Engineer: The target is the histidine triad nucleotide-binding protein from Aminiphilus.

Target sequence: MNEMCLFCGICRGAVAAQVIRQDEWTVSFRDINPVAPGHVLVVPRKHVPSAAQCDDPEMWGHLMCAVVETARAVGFEERGYRLVVNCGEEACQTIPHLHVHLLSGRRFSWPPG

Starting minibinder: SNKRLRRRKRRARRRYRRKLKRELKKAVKKGESQKEFSKKAFQEIAKIAKENKFSGQEHSELKQESWKKIVKALKNQ

Co-folded model of the target and the binder:
Amino acid sequence: MNEMCLFCGICRGAVAAQVIRQDEWTVSFRDINPVAPGHVLVVPRKHVPSAAQCDDPEMWGHLMCAVVETARAVGFEERGYRLVVNCGEEACQTIPHLHVHLLSGRRFSWPPG
Amino acid sequence: SNKRLRRRKRRARRRYRRKLKRELKKAVKKGESQKEFSKKAFQEIAKIAKENKFSGQEHSELKQESWKKIVKALKNQ
């Protein structure tokens, strides 16, 4: 847990957020500036600064399972959804806490960005 | 027009940072909790971001910056 991290603050309830679901390892909450009609962030409770610094297969498992369960809970399954993990400045990672963007509710372009 | 928008955003952030500093001093003196204070501060950031057309990245950066200051100033309050 990192006291100075905004997402750690959300995970421990110190920062208000629209939490959708959570479990022992993860918290899922709505993005404050959605880029799609459905936009949820799924984060580990543990402070992992980026995807490049997460070499724990169990944590990746917890994150991906939480994404799937969250997509079910918010009703994204039928239309489908896109997962995005940004790692590093050029990939547009702004908050240094690993987070999976769960996006749905419109047709998305291919290729990505 | 883009130069004008960038200047507007800079002024808005500067004005907010000055307000945050003043309000944190008051909150320290009266023992306000981090949670109570950050809720108000983030509501103000959301207003500024909407009014000045901040990108999601610009909005999140200001929130993270502010949270660090709040944590440091209000230590477990």
């Amino acid at each position: 847990m990192n006291e100075m991290c905004l997402f750690c603050g959300i995970c421990r309830g110190a920062v208000a957020a629209q939490v959708i679901r959570q479990d022992e390892w993860t918290v899922s909450f709505r993005d404050i500036n959605p880029v799609a009609p459905g936009h949820v962030l799924v984060v580990p409770r543990k402070h992992v600064p980026s995807a490049a610094q997460c070499d724990d297969p169990e944590m990746w498992g917890h994150l991906m399972c939480a994404v799937v369960e969250t997509a079910r809970a918010v009703g994204f399954e039928e239309r489908g959804y896109r997962l995005v993990v940004n790692c590093g400045e050029e990939a547009c990672q702004t908050i240094p806490h690993l987070h999976v963007h769960l996006l749905s509710g419109r047709r998305f372009s291919w290729p990505p960005g | 027009s883009n130069k004008r928008l960038r200047r507007r955003k800079r002024r808005a952030r500067r004005r907010y940072r000055r307000k945050l500093k003043r309000e944190l001093k008051k909150a320290v003196k009266k023992g306000e909790s981090q949670k109570e204070f950050s809720k108000k501060a983030f509501q103000e950031i959301a207003k500024i971001a909407k009014e000045n057309k901040f990108s999601g990245q610009e909005h999140s950066e200001l929130k993270q910056e502010s949270w660090k200051k709040i944590v440091k100033a209000l230590k477990n309050q």

Analyst: The structures and outcomes here are computed predictions, unverified by measurement.

Engineer: In the first trial, would the binder's E36A variant bind the target more weakly than the starting design, or more strongly?

Analyst: Probably neither; the predictions are roughly equal. The substitution removes a negative charge from helix 2, but neither version has a reliable placement on the target, so there are no contacts to compare. The starting design remains the template, the best design so far.

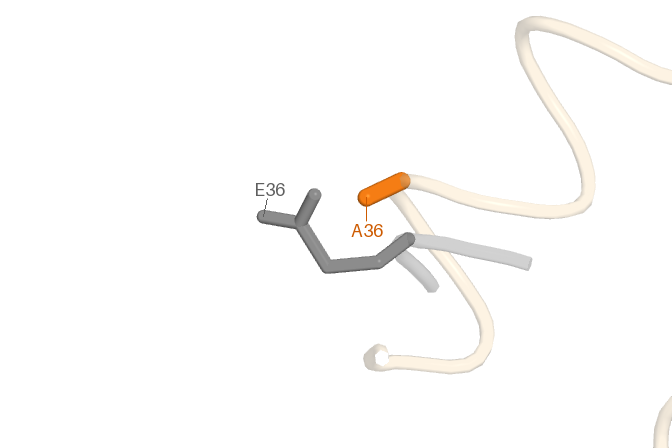
Binder substitution E36A, with the old side chain gray and the new one orange; target residues, blue in close-ups, are too distant to appear. Here and below, any dashes link polar atoms that lie close in one sampled model; the text counts only contacts that most of the models share.

Engineer: Do E61L and V71Y together reduce binding to the target?

Analyst: Yes, they are predicted to reduce it. Both lie in helix 3, where an acid becomes hydrophobic and a small branched side chain becomes a large aromatic one. The binder's placement is uncertain before and after, so contacts cannot explain the decline, and neither substitution can be blamed alone. Both are dropped.

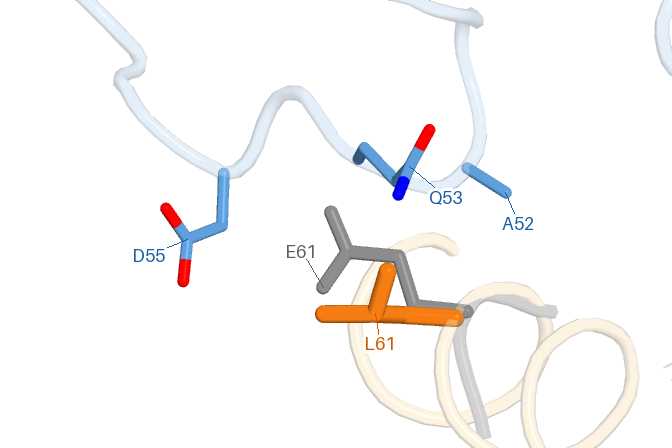
E61L near target A52, Q53 and D55, with the old binder laid onto the new pose.

Engineer: Following K63E and N76W, how does the binder compare with the template?

Analyst: It is expected to bind worse. K63E reverses a charge on helix 3, and N76W puts a bulky ring in the loop at the chain's end. There is still no dependable pose to interpret, and the two effects cannot be separated. The template is unchanged.

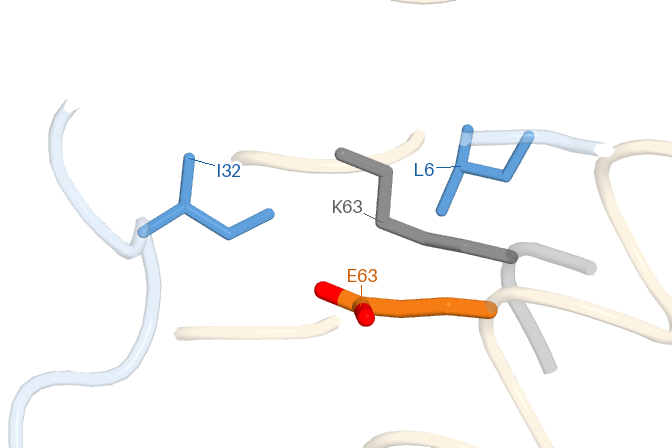
K63E with target L6 and I32.

Engineer: If S60M is introduced, what happens to binding?

Analyst: Predicted binding increases greatly. With serine at this helix 3 position, the binder has no settled placement. With methionine it has one, and the new side chain lies against target F7, I32 and I95. Methionine is long, flexible and nonpolar, so it plausibly reaches a hydrophobic patch that a short, polar serine cannot fill. This variant becomes the template.

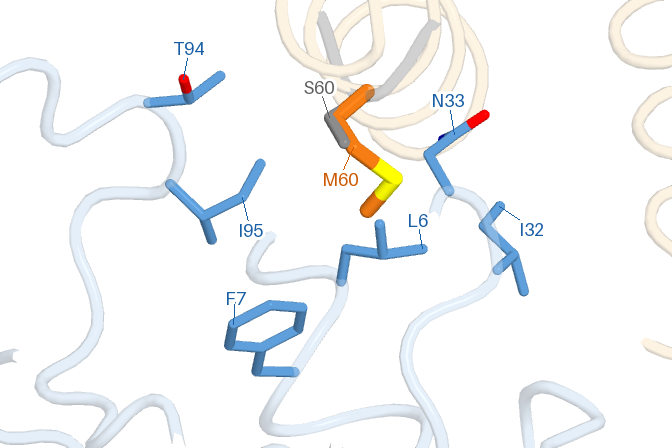
S60M among target L6, F7, I32, N33, T94 and I95.

Engineer: Is the effect of E61K on affinity positive, negative, or null?

Analyst: Positive, by prediction. Next to M60 on helix 3, the glutamate only grazes target T94, whereas lysine rests against it. Lysine's longer hydrocarbon stem may offer the threonine more surface, though the charge reversal could also matter. The earlier leucine here came with another substitution and without M60, so it is no clean comparison. E61K joins the template.

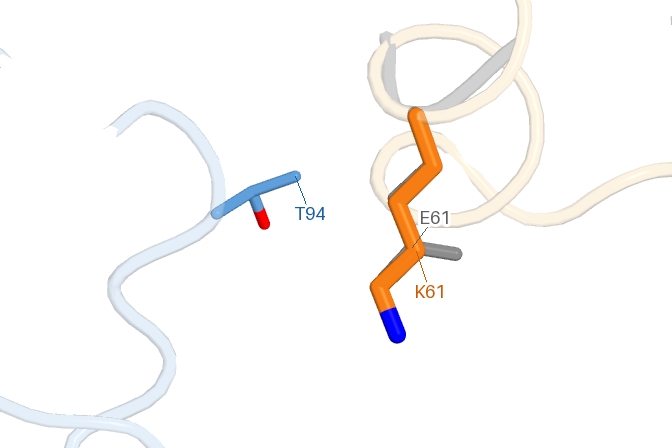
E61K beside target T94.

Engineer: Does S38D compromise recognition of the target?

Analyst: Yes, modelled recognition is severely compromised. Serine and aspartate at this helix 2 position both just brush target A14, and the losses appear elsewhere. Binder K35 loses its hydrogen bond to the backbone of target G13, while binder W67 loses its bond to the backbone of target C5 and its packing against A14. A larger, charged group beside this target loop probably disturbs how the surrounding residues sit. The template keeps S38.

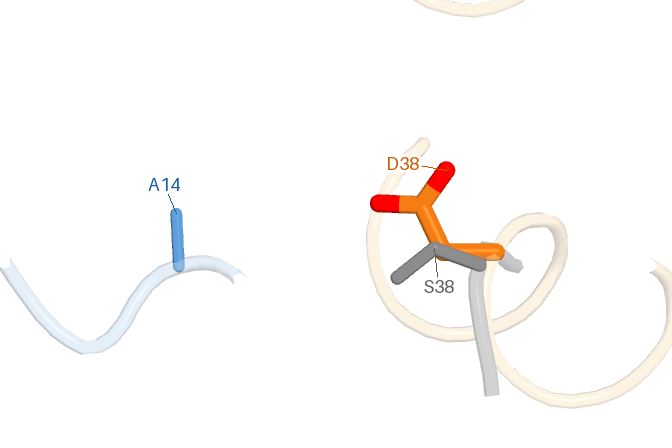
S38D beside target A14.

Engineer: Would the Y16W variant bind more weakly than the template, or more strongly?

Analyst: Probably neither; predicted binding is about equal. Position 16 is on helix 1, and neither aromatic ring makes lasting contact with the target. Binder H59 does gain packing against target N33, but with no evident benefit. Y16 stays.

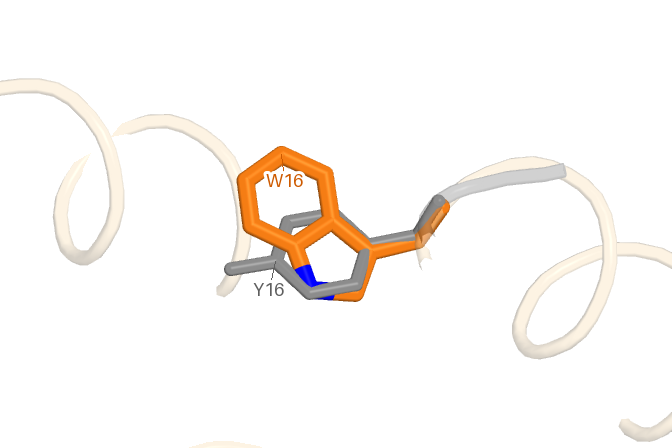
Y16W, with no target residue near enough to draw.

Engineer: Does F42Q reduce binding?

Analyst: Yes, it sharply reduces predicted binding. From helix 2, the phenylalanine presses against target L6 and V15, while glutamine only skims V15 and A16. Binder K35 also loses its hydrogen bond to target G13, and new packing of binder K63 against target I32 does not compensate. A polar amide is likely a poor replacement for a broad ring covering aliphatic side chains. F42 is retained.

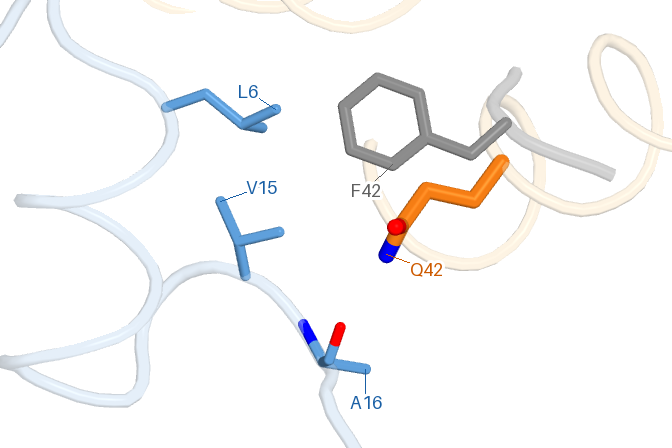
F42Q with target L6, V15 and A16.

Engineer: Following E36A, this time alongside M60 and K61, how does the binder compare with the template?

Analyst: It is predicted to bind comparably. Now that the binder has a defined pose, neither glutamate nor alanine is seen to engage the target steadily. The charge at this helix 2 position seems dispensable, but removing it gains nothing, so E36 stays.

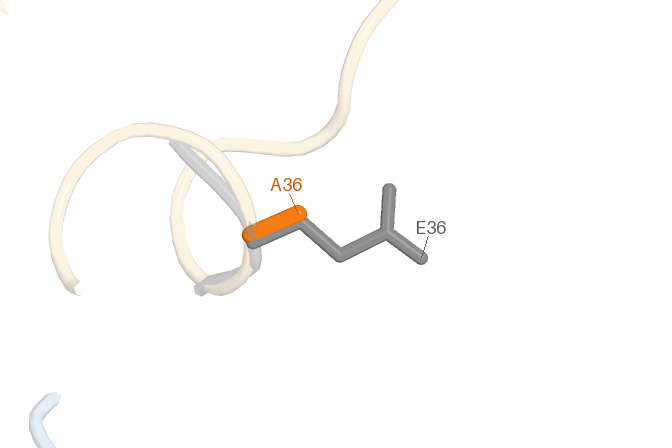
E36A, with no target residue within drawing range.

Engineer: Suppose E23L goes in. What happens to binding?

Analyst: Computed binding stays put. Neither the glutamate nor the leucine on helix 1 has a persistent target contact, and added hydrophobic surface presumably helps only where it has something to meet. The substitution is not carried forward.

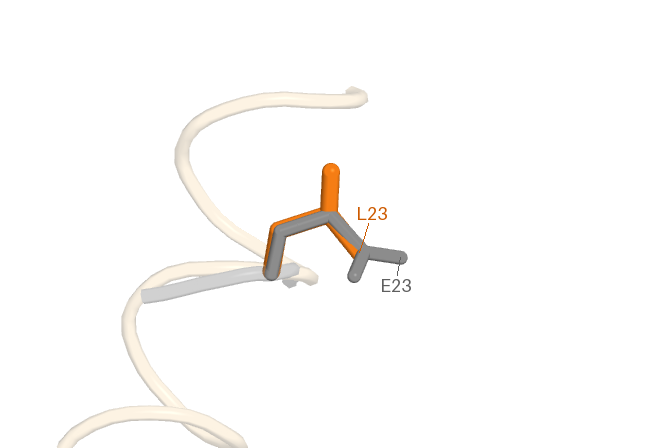
E23L, with no target residue close enough to show.

Engineer: Is the effect of Q64R on affinity positive, negative, or null?

Analyst: Negative, in the predictions. The glutamine on helix 3 hydrogen-bonds to the backbone of target M4 and L6 and nestles against L6 and I95. Arginine keeps I95 and reaches P96, but gives up those bonds, and binder W67 stops packing against target C5. Glutamine's amide can both donate and accept hydrogen bonds, which suits exposed loop backbone. Arginine's side chain only donates, and is probably too long. Q64 remains.

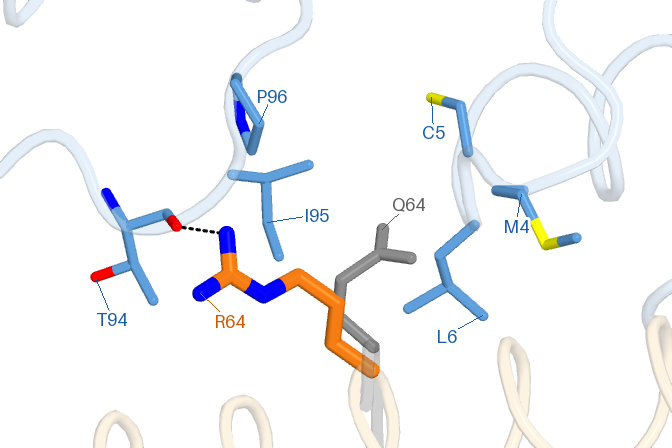
Q64R among target M4, C5, L6, T94, I95 and P96.

Engineer: Does W67D compromise recognition?

Analyst: Yes, predicted recognition suffers badly. The tryptophan on helix 3 hydrogen-bonds to the backbone of target E3 and C5 and lies across M4, C5, L6, A14 and V15. With aspartate, the binder can no longer be placed reliably. The large indole appears to anchor it against these loops, a role a small charged group cannot take over. The template keeps W67.

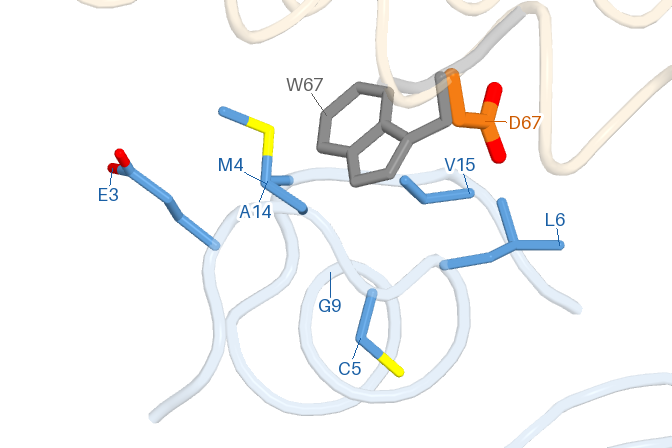
W67D laid onto the earlier design's pose, with target E3, M4, C5, L6, G9, A14 and V15.

Engineer: Would the K35I variant bind more weakly than the template, or more strongly?

Analyst: Much more weakly, the prediction says. The lysine on helix 2 hydrogen-bonds to the backbone of target G13, and with isoleucine no clear pose remains. A shorter, branched, nonpolar side chain cannot make that bond, which may be the cause, although the lost bond alone may not explain so large a drop. K35 is kept.

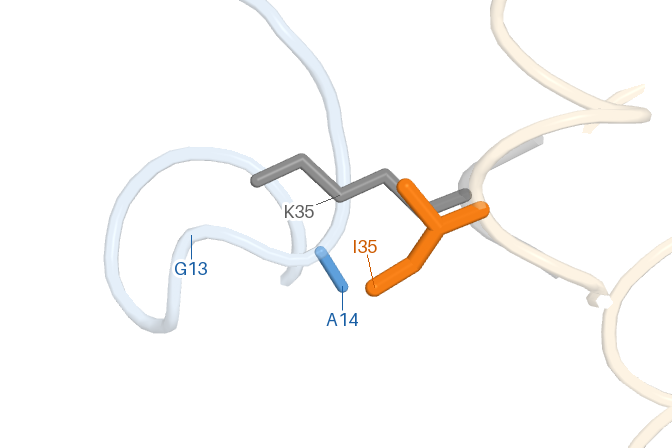
K35I laid onto the earlier design's pose, with target G13 and A14.

Engineer: Do G56H and K63L together reduce binding?

Analyst: No, they increase predicted binding. Both are on helix 3. Glycine 56 hardly reaches target N33, whereas histidine hydrogen-bonds to D31 and fits against D31, N33 and V35. At position 63, lysine's packing against target L6 gives way to leucine's light touch on L6 and I32. Elsewhere, binder K35, Q57 and H59 gain packing against target A14, C92 and N33, respectively. A ring that can hydrogen-bond plausibly suits the partly polar loop around D31, but neither substitution is tested alone, so the credit belongs to the pair. Both enter the template.

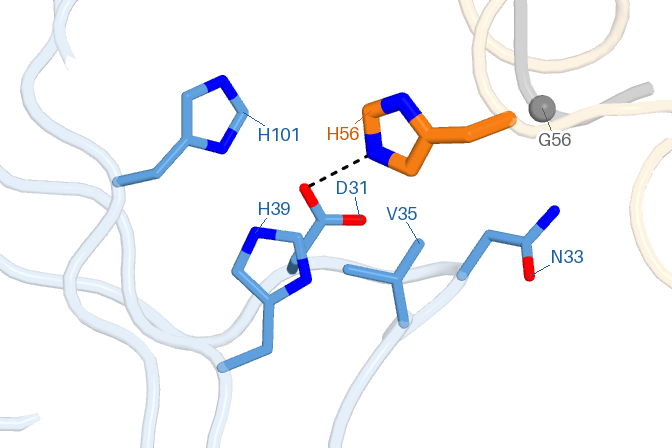
G56H with target D31, N33, V35, H39 and H101.

Engineer: Following S38M, how does the binder compare with that template?

Analyst: It is expected to bind worse. Serine has only a glancing contact with target A14, while methionine packs against V15, and binder F42 gains contact with target I32. Those additions do not explain the decline. Since aspartate and methionine both fare worse despite their different chemistry, the position may simply need a small residue. S38 stays.

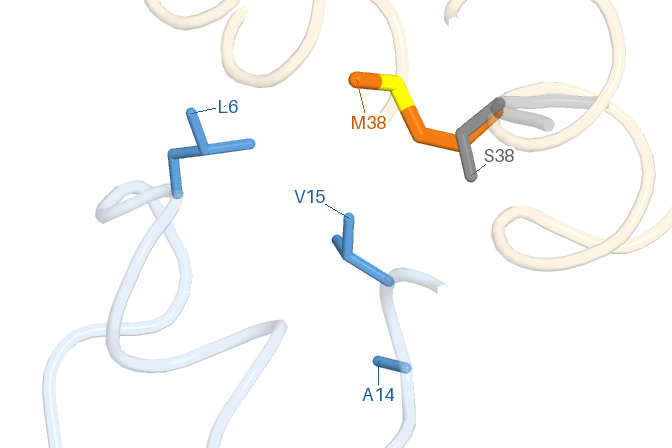
S38M with target L6, A14 and V15.

Engineer: What happens to binding with K68D?

Analyst: Modelled binding decreases. The lysine on helix 3 lies along target M4, which aspartate scarcely reaches. The likely reason is that lysine's hydrocarbon stem offers methionine a nonpolar surface that the short acid lacks. K68 is retained.

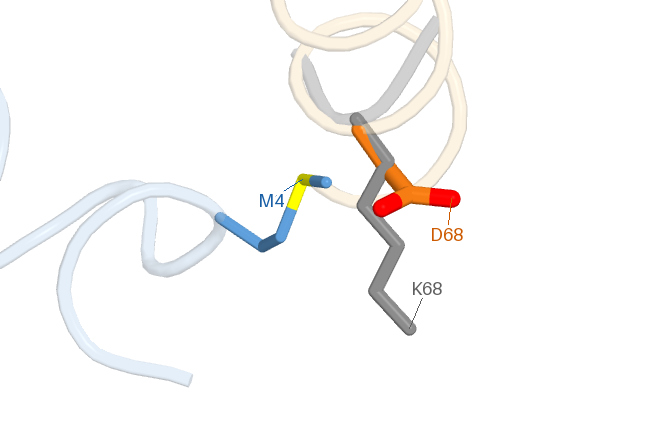
K68D beside target M4.

Engineer: Which design is best overall?

Analyst: The one carrying G56H, S60M, E61K and K63L. It is predicted to bind far better than the starting design, with a confidently modelled interface.

Its sequence: SNKRLRRRKRRARRRYRRKLKRELKKAVKKGESQKEFSKKAFQEIAKIAKENKFSHQEHMKLLQESWKKIVKALKNQ

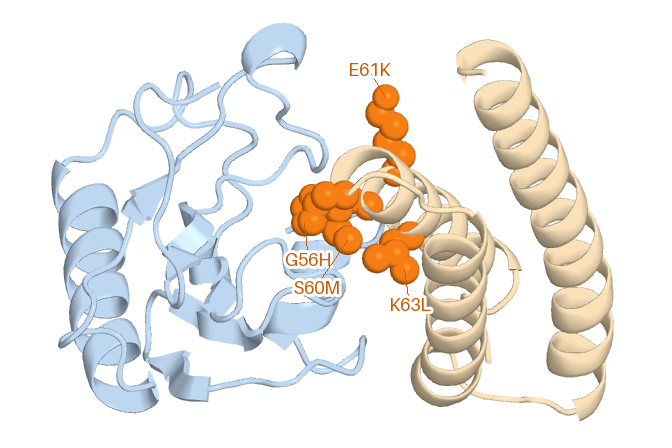
The whole final complex, with the target pale blue, the binder pale orange and side chains that differ from the start as orange spheres.

Engineer: What does this target want from a binder?

Analyst: The predictions favor large nonpolar side chains on helices 2 and 3. Methionine at 60 brings the largest gain and, in the final design, sits against target T94 and I95. Phenylalanine at 42 covers target L6 and V15, and tryptophan at 67 spans the loops around M4 and A14 while bonding to backbone.

Around these, they favor hydrogen bonds to the target's loop backbone, from lysine at 35 to G13 and from glutamine at 64 to M4 and L6. Lysines at 61 and 68 supply long stems for target T94 and M4. Histidine at 56, favored together with leucine at 63, extends the interface to target D31. Binder Q57, H59, V71 and K72 also make contacts, though none is tested alone.

The predictions argue against enlarging S38, replacing the aromatic rings at 42 and 67 with smaller polar groups, trading away the backbone bonds at 35 and 64, or putting a short acid at 68. The substitutions at 16, 23 and 36, which make no steady contact with the target, offer no predicted gain.